Partway along one helix of our target, a helix-turn-helix DNA binding domain protein from Marthavirus, sits a leucine around which the binder gathers a cluster of oily side chains. All the structures and binding effects we discuss are computed, and none is measured at the bench.

Here is the target: MSTEIPAGEPLQDVAERLNTAALGVVESREKLIARVVEAKTVHRMTNVEIAKHVGLTEGAVRAILKKALEA

And here is the starting minibinder: SEEEEQEESDELDLALWEMQQMLEAFERALPGQLAELVRRAKRAFRQFQRARRRGSLRAARRALRVFRRIVRQIYRRAAQ

This is the structural model for those sequences.
């Protein structure tokens, strides 16, 4: 184990990168949900069609729609 | 019941996507200091994929729990 954070690689910078990455994942999830819901409700696509369109399994599409439309 | 198993299976499919997003983000953003934890998370993800291919909901849940525990360790280490 090295000593405390070396100059040039401070752990605070790692935490900031991690927080940025985590926010990016949340944003990606929110965009995916919105896209799936739009495809279903506006474009009247089937779950199979949506899965192919967005690169998910049909099960993932069902899970998204259940959470978004049954809430 | 079959409905409950299907719902769990569907949730695990969504979890698969989430894990992929997290791993891609970690590999891009995290330095070598955390590389061992990221490798462990990748191994848990591969175990999850294997369990899903076998149809074992139990094994998939275990792998998902392991993955999530490692993610918590990554956050704890980054907060130090």
């Amino acid at each position: 184990m090295s000593t405390e954070i070396p100059a040039g690689e401070p752990l605070q910078d790692v935490a900031e990168r991690l927080n940025t990455a985590a926010l990016g994942v949340v944003e990606s999830r929110e965009k995916l949900i919105a896209r799936v819901v739009e495809a279903k409700t506006v474009h009247r696509m089937t779950n199979v069609e949506i899965a192919k369109h967005v690169g998910l399994t049909e099960g993932a599409v069902r899970a998204i729609l259940k959470k978004a439309l049954e809430a | 019941s079959e409905e409950e198993e299907q719902e769990e299976s569907d949730e695990l499919d969504l979890a698969l996507w989430e894990m992929q997003q997290m791993l891609e983000a970690f590999e891009r953003a995290l330095p070598g200091q955390l590389a061992e934890l990221v490798r462990r998370a990748k191994r848990a993800f591969r175990q999850f994929q294997r369990a899903r291919r076998r149809g074992s909901l139990r094994a998939a849940r275990r792998a998902l729990r392991v993955f999530r525990r490692i993610v918590r360790q990554i956050y704890r280490r980054a907060a130090q």

That leucine is target Leu18, met by binder Phe26, Leu30, Ile74 and Tyr75. Farther along the site, the binder's first helix presents Leu14 and Trp17, flanked by acidic residues. Each round changes the best design so far, which we call the baseline.

## Round 1

The Glu7Tyr+Ala78Glu form is predicted to grip the target far less tightly. In the binder's first helix, tyrosine still touches target Lys66 but gives up the salt bridge. In the third, glutamate replaces an alanine against target Ala15 and also reaches Leu18, bringing charge onto a nonpolar patch. Either change could be costly.

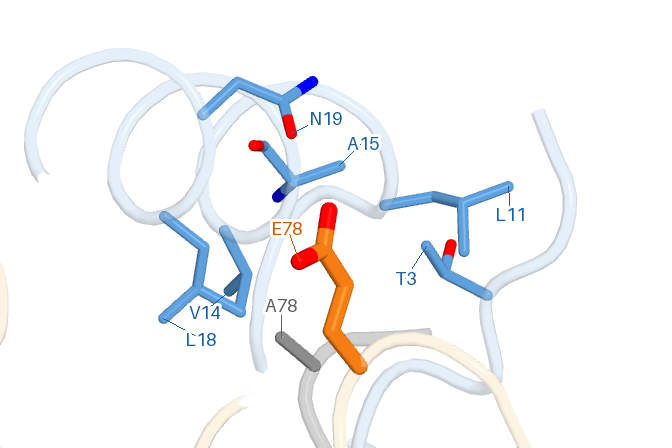
Ala78Glu near target Ala15 and Leu18, with the old side chain gray, the new one orange and target residues blue. These views use one predicted model apiece and draw its polar contacts as dashes; the text goes by what most predictions agree on, which may be fewer bonds.

## Round 2

With Phe26Leu+Gln33Glu, the binder's modelled hold loosens. Phe26, in the first helix, rests against target Leu18, which the smaller leucine only grazes. Loop residue 33 settles closer to target Leu11 as glutamate. Lost packing may be to blame, or charge beside an oily residue.

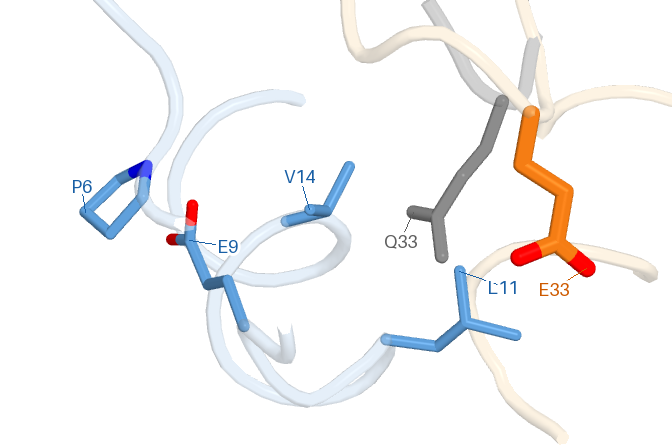
Gln33Glu beside target Glu9, Leu11 and Val14.

## Round 3

The binder with Leu14Phe+Glu36Ser is predicted to outbind the baseline, and both changes carry forward. Leu14 touches target Ala63 and Ile64; phenylalanine keeps Ile64 and trades Ala63 for Arg29, Ile33 and Ala60, although binder Glu11 loses its salt bridge to target Lys67. The ring may fill this largely nonpolar space better. Position 36, in the second helix, has no lasting target contact either way, but we cannot rule out a contribution.

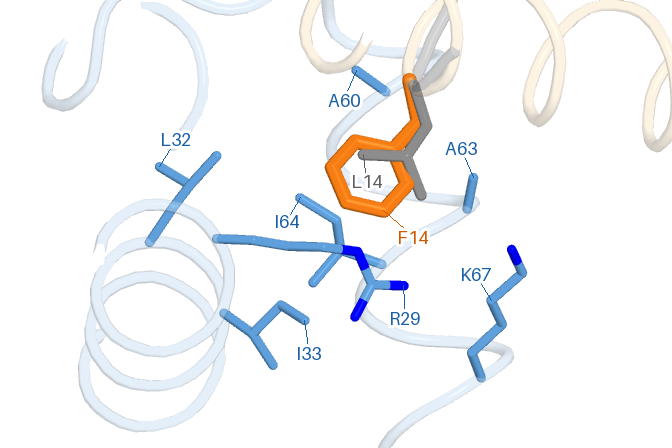
Leu14Phe among target Arg29, Ile33, Ala60 and Ile64.

## Round 4

If Asp10Thr+Gln21Trp were made, binding would be expected to suffer badly. Along the first helix, Asp10 lies against target Gly59 and forms a salt bridge with Arg62, while Gln21 skims target Val25 and Ser28. Lost charge or added bulk could be responsible, but the variant cannot be placed reliably, so its contacts are unknown.

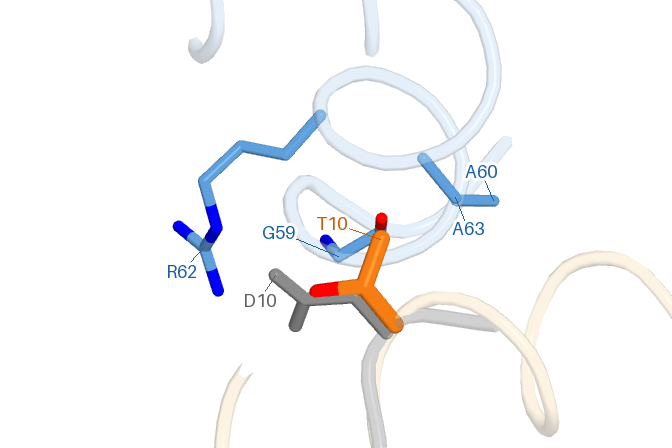
Asp10Thr, laid onto the baseline's pose, near target Gly59 and Arg62.

## Round 5

The Asp10His+Trp17Val form has a much weaker predicted grip. Again the charge facing target Arg62 goes, and small valine replaces a broad ring that spans target Ser28, Arg29, Leu32 and Leu56. Both losses are plausible causes, though we have no trustworthy structure to inspect.

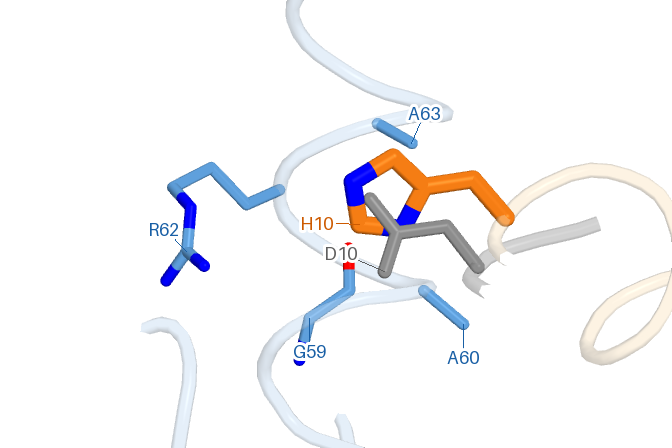
Asp10His beside target Gly59 and Arg62.

## Round 6

With Asp13Leu+Gln33Arg, the computed hold loosens sharply. First-helix Asp13 touches target Ala60 and hydrogen-bonds to Thr57, a bond leucine's side chain cannot make. Gln33 only brushes target Glu9 and Val14. We might suspect the missing bond, but the variant's position is uncertain and arginine may share the blame.

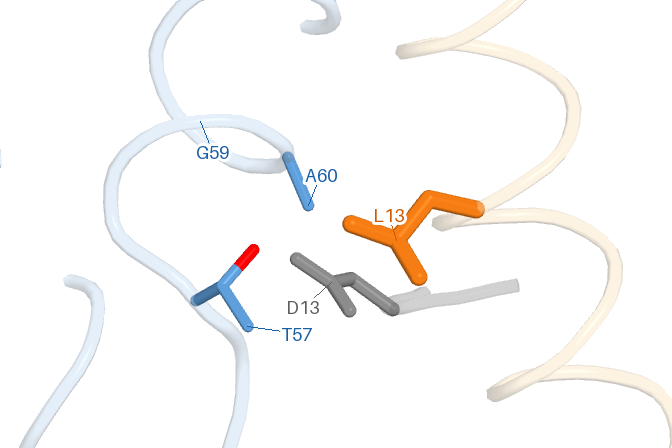
Asp13Leu near target Thr57, Gly59 and Ala60.

## Round 7

The binder with Phe14Leu+Gln33Glu is predicted to underperform the baseline. Leucine touches target Ala60, Ala63, Ile64 and Lys67 but misses Arg29 and Ile33, and the return of binder Glu11's salt bridge does not rescue the design. That fits a preference for the ring, although Glu33, faintly touching target Val14, could also cost something.

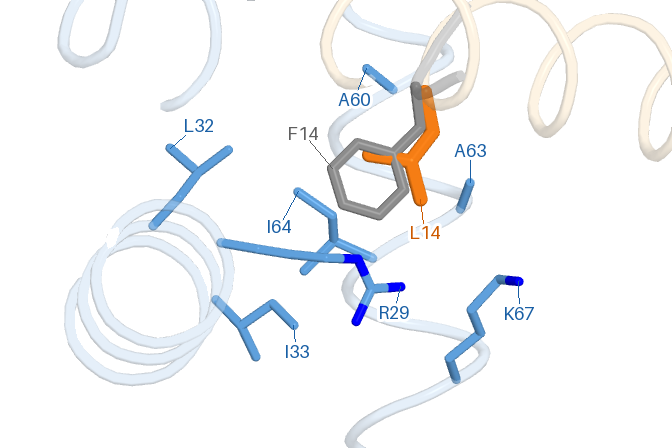
Phe14Leu among target Arg29, Ile33, Ile64 and Lys67.

## Round 8

Make Phe26Leu+Ala78Val, and predicted binding is severely compromised. In the baseline, both original residues lean on target Leu18. Shrinking one and enlarging the other may spoil the fit around it, but no dependable arrangement emerges to confirm this.

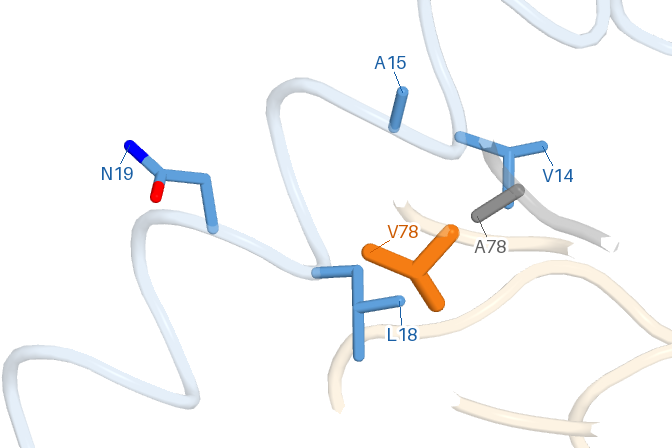
Ala78Val, laid onto the baseline's pose, near target Ala15 and Leu18.

## Round 9

The Gln6Asn+Gln33His form is predicted to grip about as tightly, so the baseline stays. First-helix position 6 loses a glancing touch on target Arg62, and histidine skims target Glu9 and Arg17 instead of Glu9 and Val14. Such marginal contacts seem to matter little.

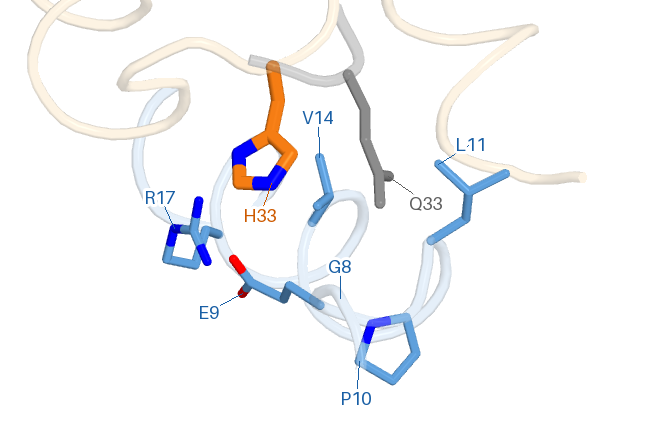
Gln33His near target Glu9, Val14 and Arg17.

## Round 10

With Glu18Tyr+Leu64Lys, the modelled hold is essentially unchanged, and neither change is kept. In the first helix, binder residue 18 exchanges a salt bridge with target Arg29 for packing against Val25 and Arg29, perhaps an even trade. Binder residue 64, in the third helix, makes no persistent target contact in either form.

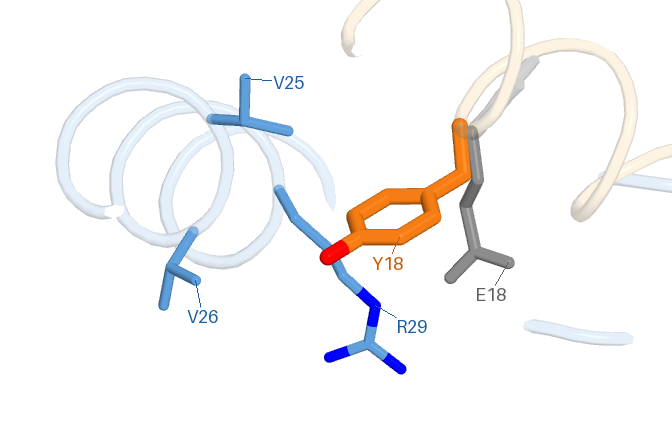
Glu18Tyr beside target Val25 and Arg29.

## Round 11

The binder with Glu18Tyr+Tyr75Met falls short of the baseline in predicted binding. This time Tyr18 loses the salt bridge without finding stable packing, though binder Gln21 and Met22 now meet target Val25. In the third helix, Tyr75 covers target Leu18 and Ala22, while methionine reaches only Leu18. The previous round points suspicion at methionine, but Tyr18 also sits differently here.

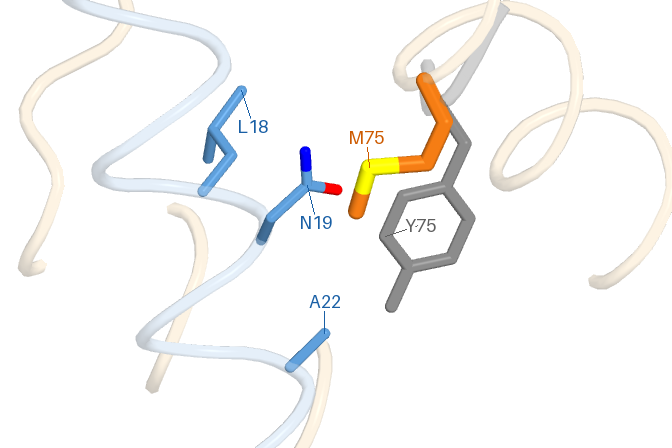
Tyr75Met beside target Leu18 and Ala22.

## Round 12

If Ala29Gln+Pro31Gln were made, we would expect much weaker binding. Residue 29, at the end of the first helix, keeps its backbone hydrogen bond to target Arg17 and even adds packing against Arg17 and Ala21. Loop residue 31 loses only a faint touch on Arg17. These contacts do not explain the drop; perhaps proline's rigidity shapes the loop.

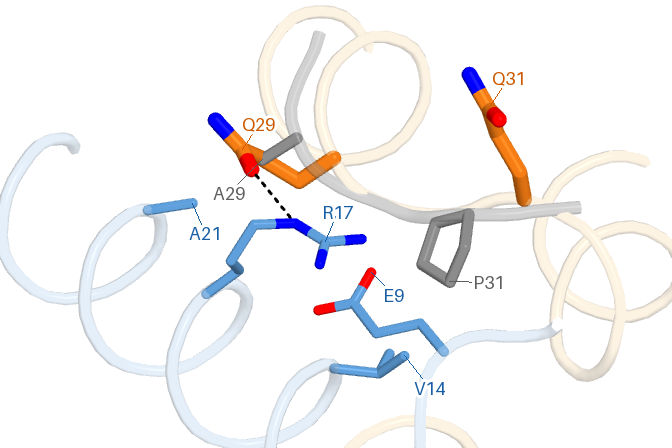
Ala29Gln+Pro31Gln near target Val14, Arg17 and Ala21.

## Round 13

The Phe14Val+Gln33His form is computed to grip less tightly. Valine keeps target Ala60 but loses Arg29, Ile33 and Ile64. Meanwhile binder His33 settles on target Val14, and binder Gln21 on target Val25. Since His33 is tolerated in round 9, the small side chain at 14 is the likelier cause.

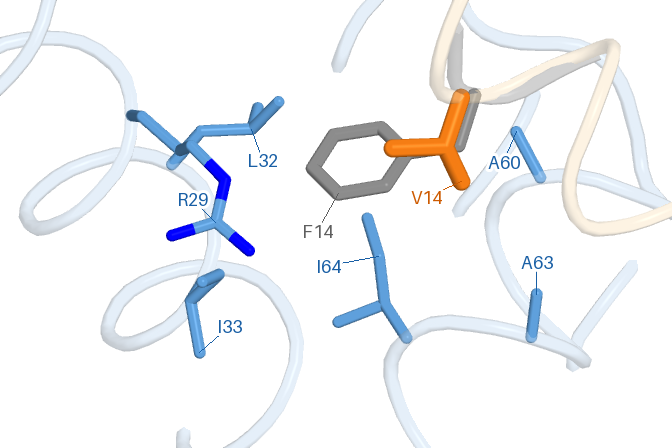
Phe14Val among target Arg29, Ile33, Ala60 and Ile64.

## Round 14

With Trp17Tyr+Gln21His, the predicted hold loosens greatly. Tyrosine retains target Leu32 and Leu56 but loses Ser28 and Arg29. Histidine, like glutamine before it, hardly reaches target Val25. Tryptophan's larger ring system probably matters, although it is never changed alone.

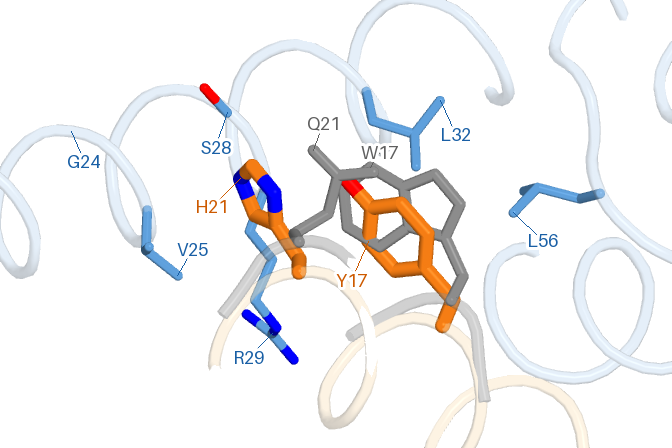
Trp17Tyr+Gln21His near target Val25, Ser28, Arg29, Leu32 and Leu56.

## Round 15

The binder with Ala35Pro+Tyr75Phe is predicted to outbind the baseline, and takes its place. Phenylalanine covers target Leu18 and Ala22 as tyrosine does, and shedding the hydroxyl may suit that nonpolar patch. Residue 35 has no stable target contact before or after, but proline could steady the start of the second helix. Elsewhere, binder Gln21 gains packing against target Val25, and binder Ala29 against target Leu18. We cannot divide the credit.

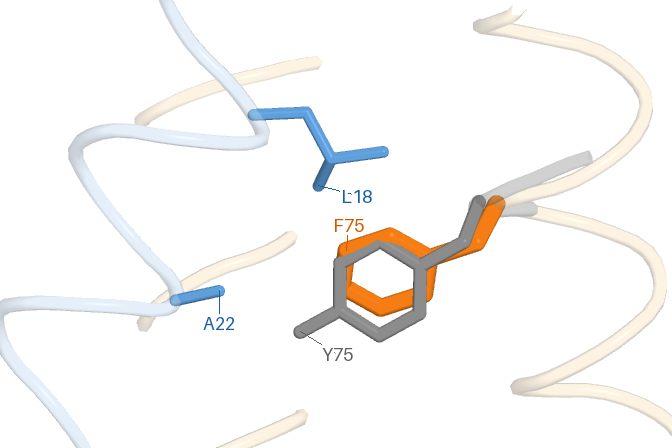
Tyr75Phe beside target Leu18 and Ala22.

## Round 16

Make Gln33Met+Leu37Phe, and predicted binding is more or less untouched, so neither change carries forward. Methionine keeps glutamine's contact with target Val14 and adds Ile5, while second-helix residue 37 stays off the interface. Binder Phe14 also picks up target Ile33 again. Extra contacts need not bring a gain.

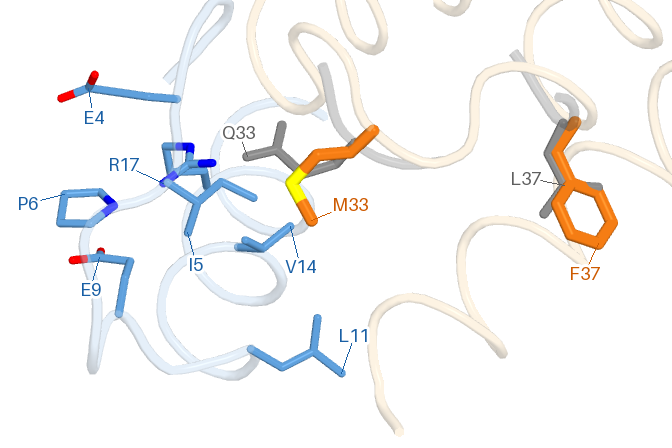
Gln33Met+Leu37Phe with target Ile5, Leu11 and Val14.

## Round 17

The Pro35Ala+Ser36Glu form is predicted to grip far less tightly. Both second-helix positions revert to their starting residues, and neither engages the target consistently before or after. Binder Gln33 even gains a hydrogen bond to the backbone of target Glu9, and binder Ala78 meets target Ala15. Contacts cannot account for the loss. Pro35, Ser36 or both apparently matter, perhaps by setting the shape of the neighboring loop.

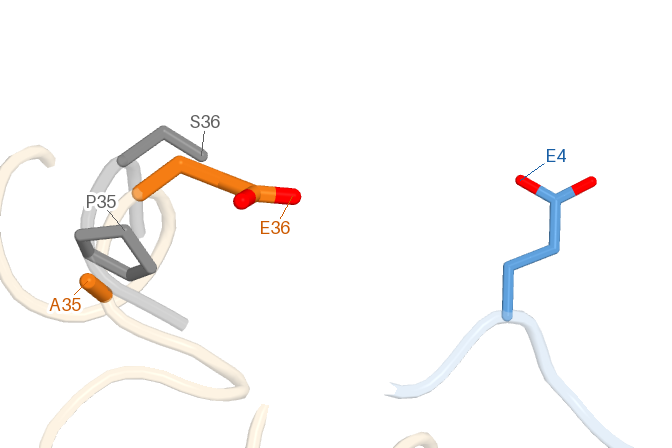
Pro35Ala+Ser36Glu with target Glu4.

## What this target wants

The best design carries Leu14Phe+Ala35Pro+Glu36Ser+Tyr75Phe. It is predicted to bind far better than the start, with a confidently modelled interface.

Its sequence is: SEEEEQEESDELDFALWEMQQMLEAFERALPGQLPSLVRRAKRAFRQFQRARRRGSLRAARRALRVFRRIVRQIFRRAAQ

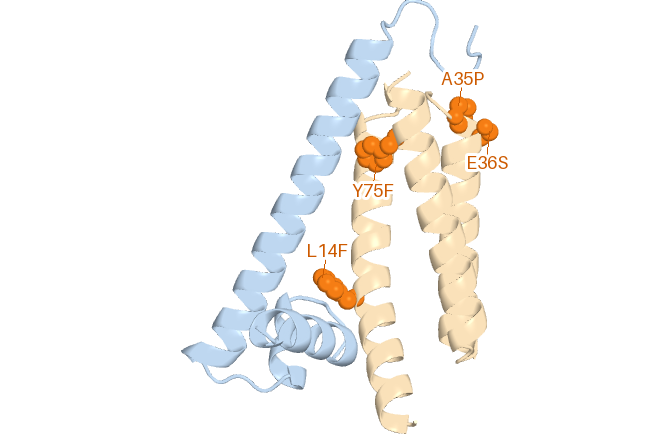
The final complex, with the target pale blue, the binder pale orange and the side chains of Leu14Phe+Ala35Pro+Glu36Ser+Tyr75Phe as orange spheres.

Because the changes come in pairs, our lessons about single positions are inferences. The predictions favor large aromatic side chains on the binder's first helix: Phe14 against target Arg29, Ala60 and Ile64, and Trp17 across target Ser28, Arg29, Leu32 and Leu56. Around target Leu18, they favor binder Phe26 and Phe75, with a small alanine at 78.

At the polar edge, they favor keeping acids: binder Glu7 for target Lys66, Asp10 for target Arg62, and Asp13 for target Thr57. Binder positions 18 and 33 appear more forgiving. Around the turn into the second helix, the favored design has Pro31, Pro35 and Ser36, despite their lack of firm target contacts.

The predictions argue against shrinking the aromatic side chains, removing the acids at 7, 10 and 13, or bringing charge beside target Leu18. They also warn against assuming that a residue is free to change just because it sits off the interface.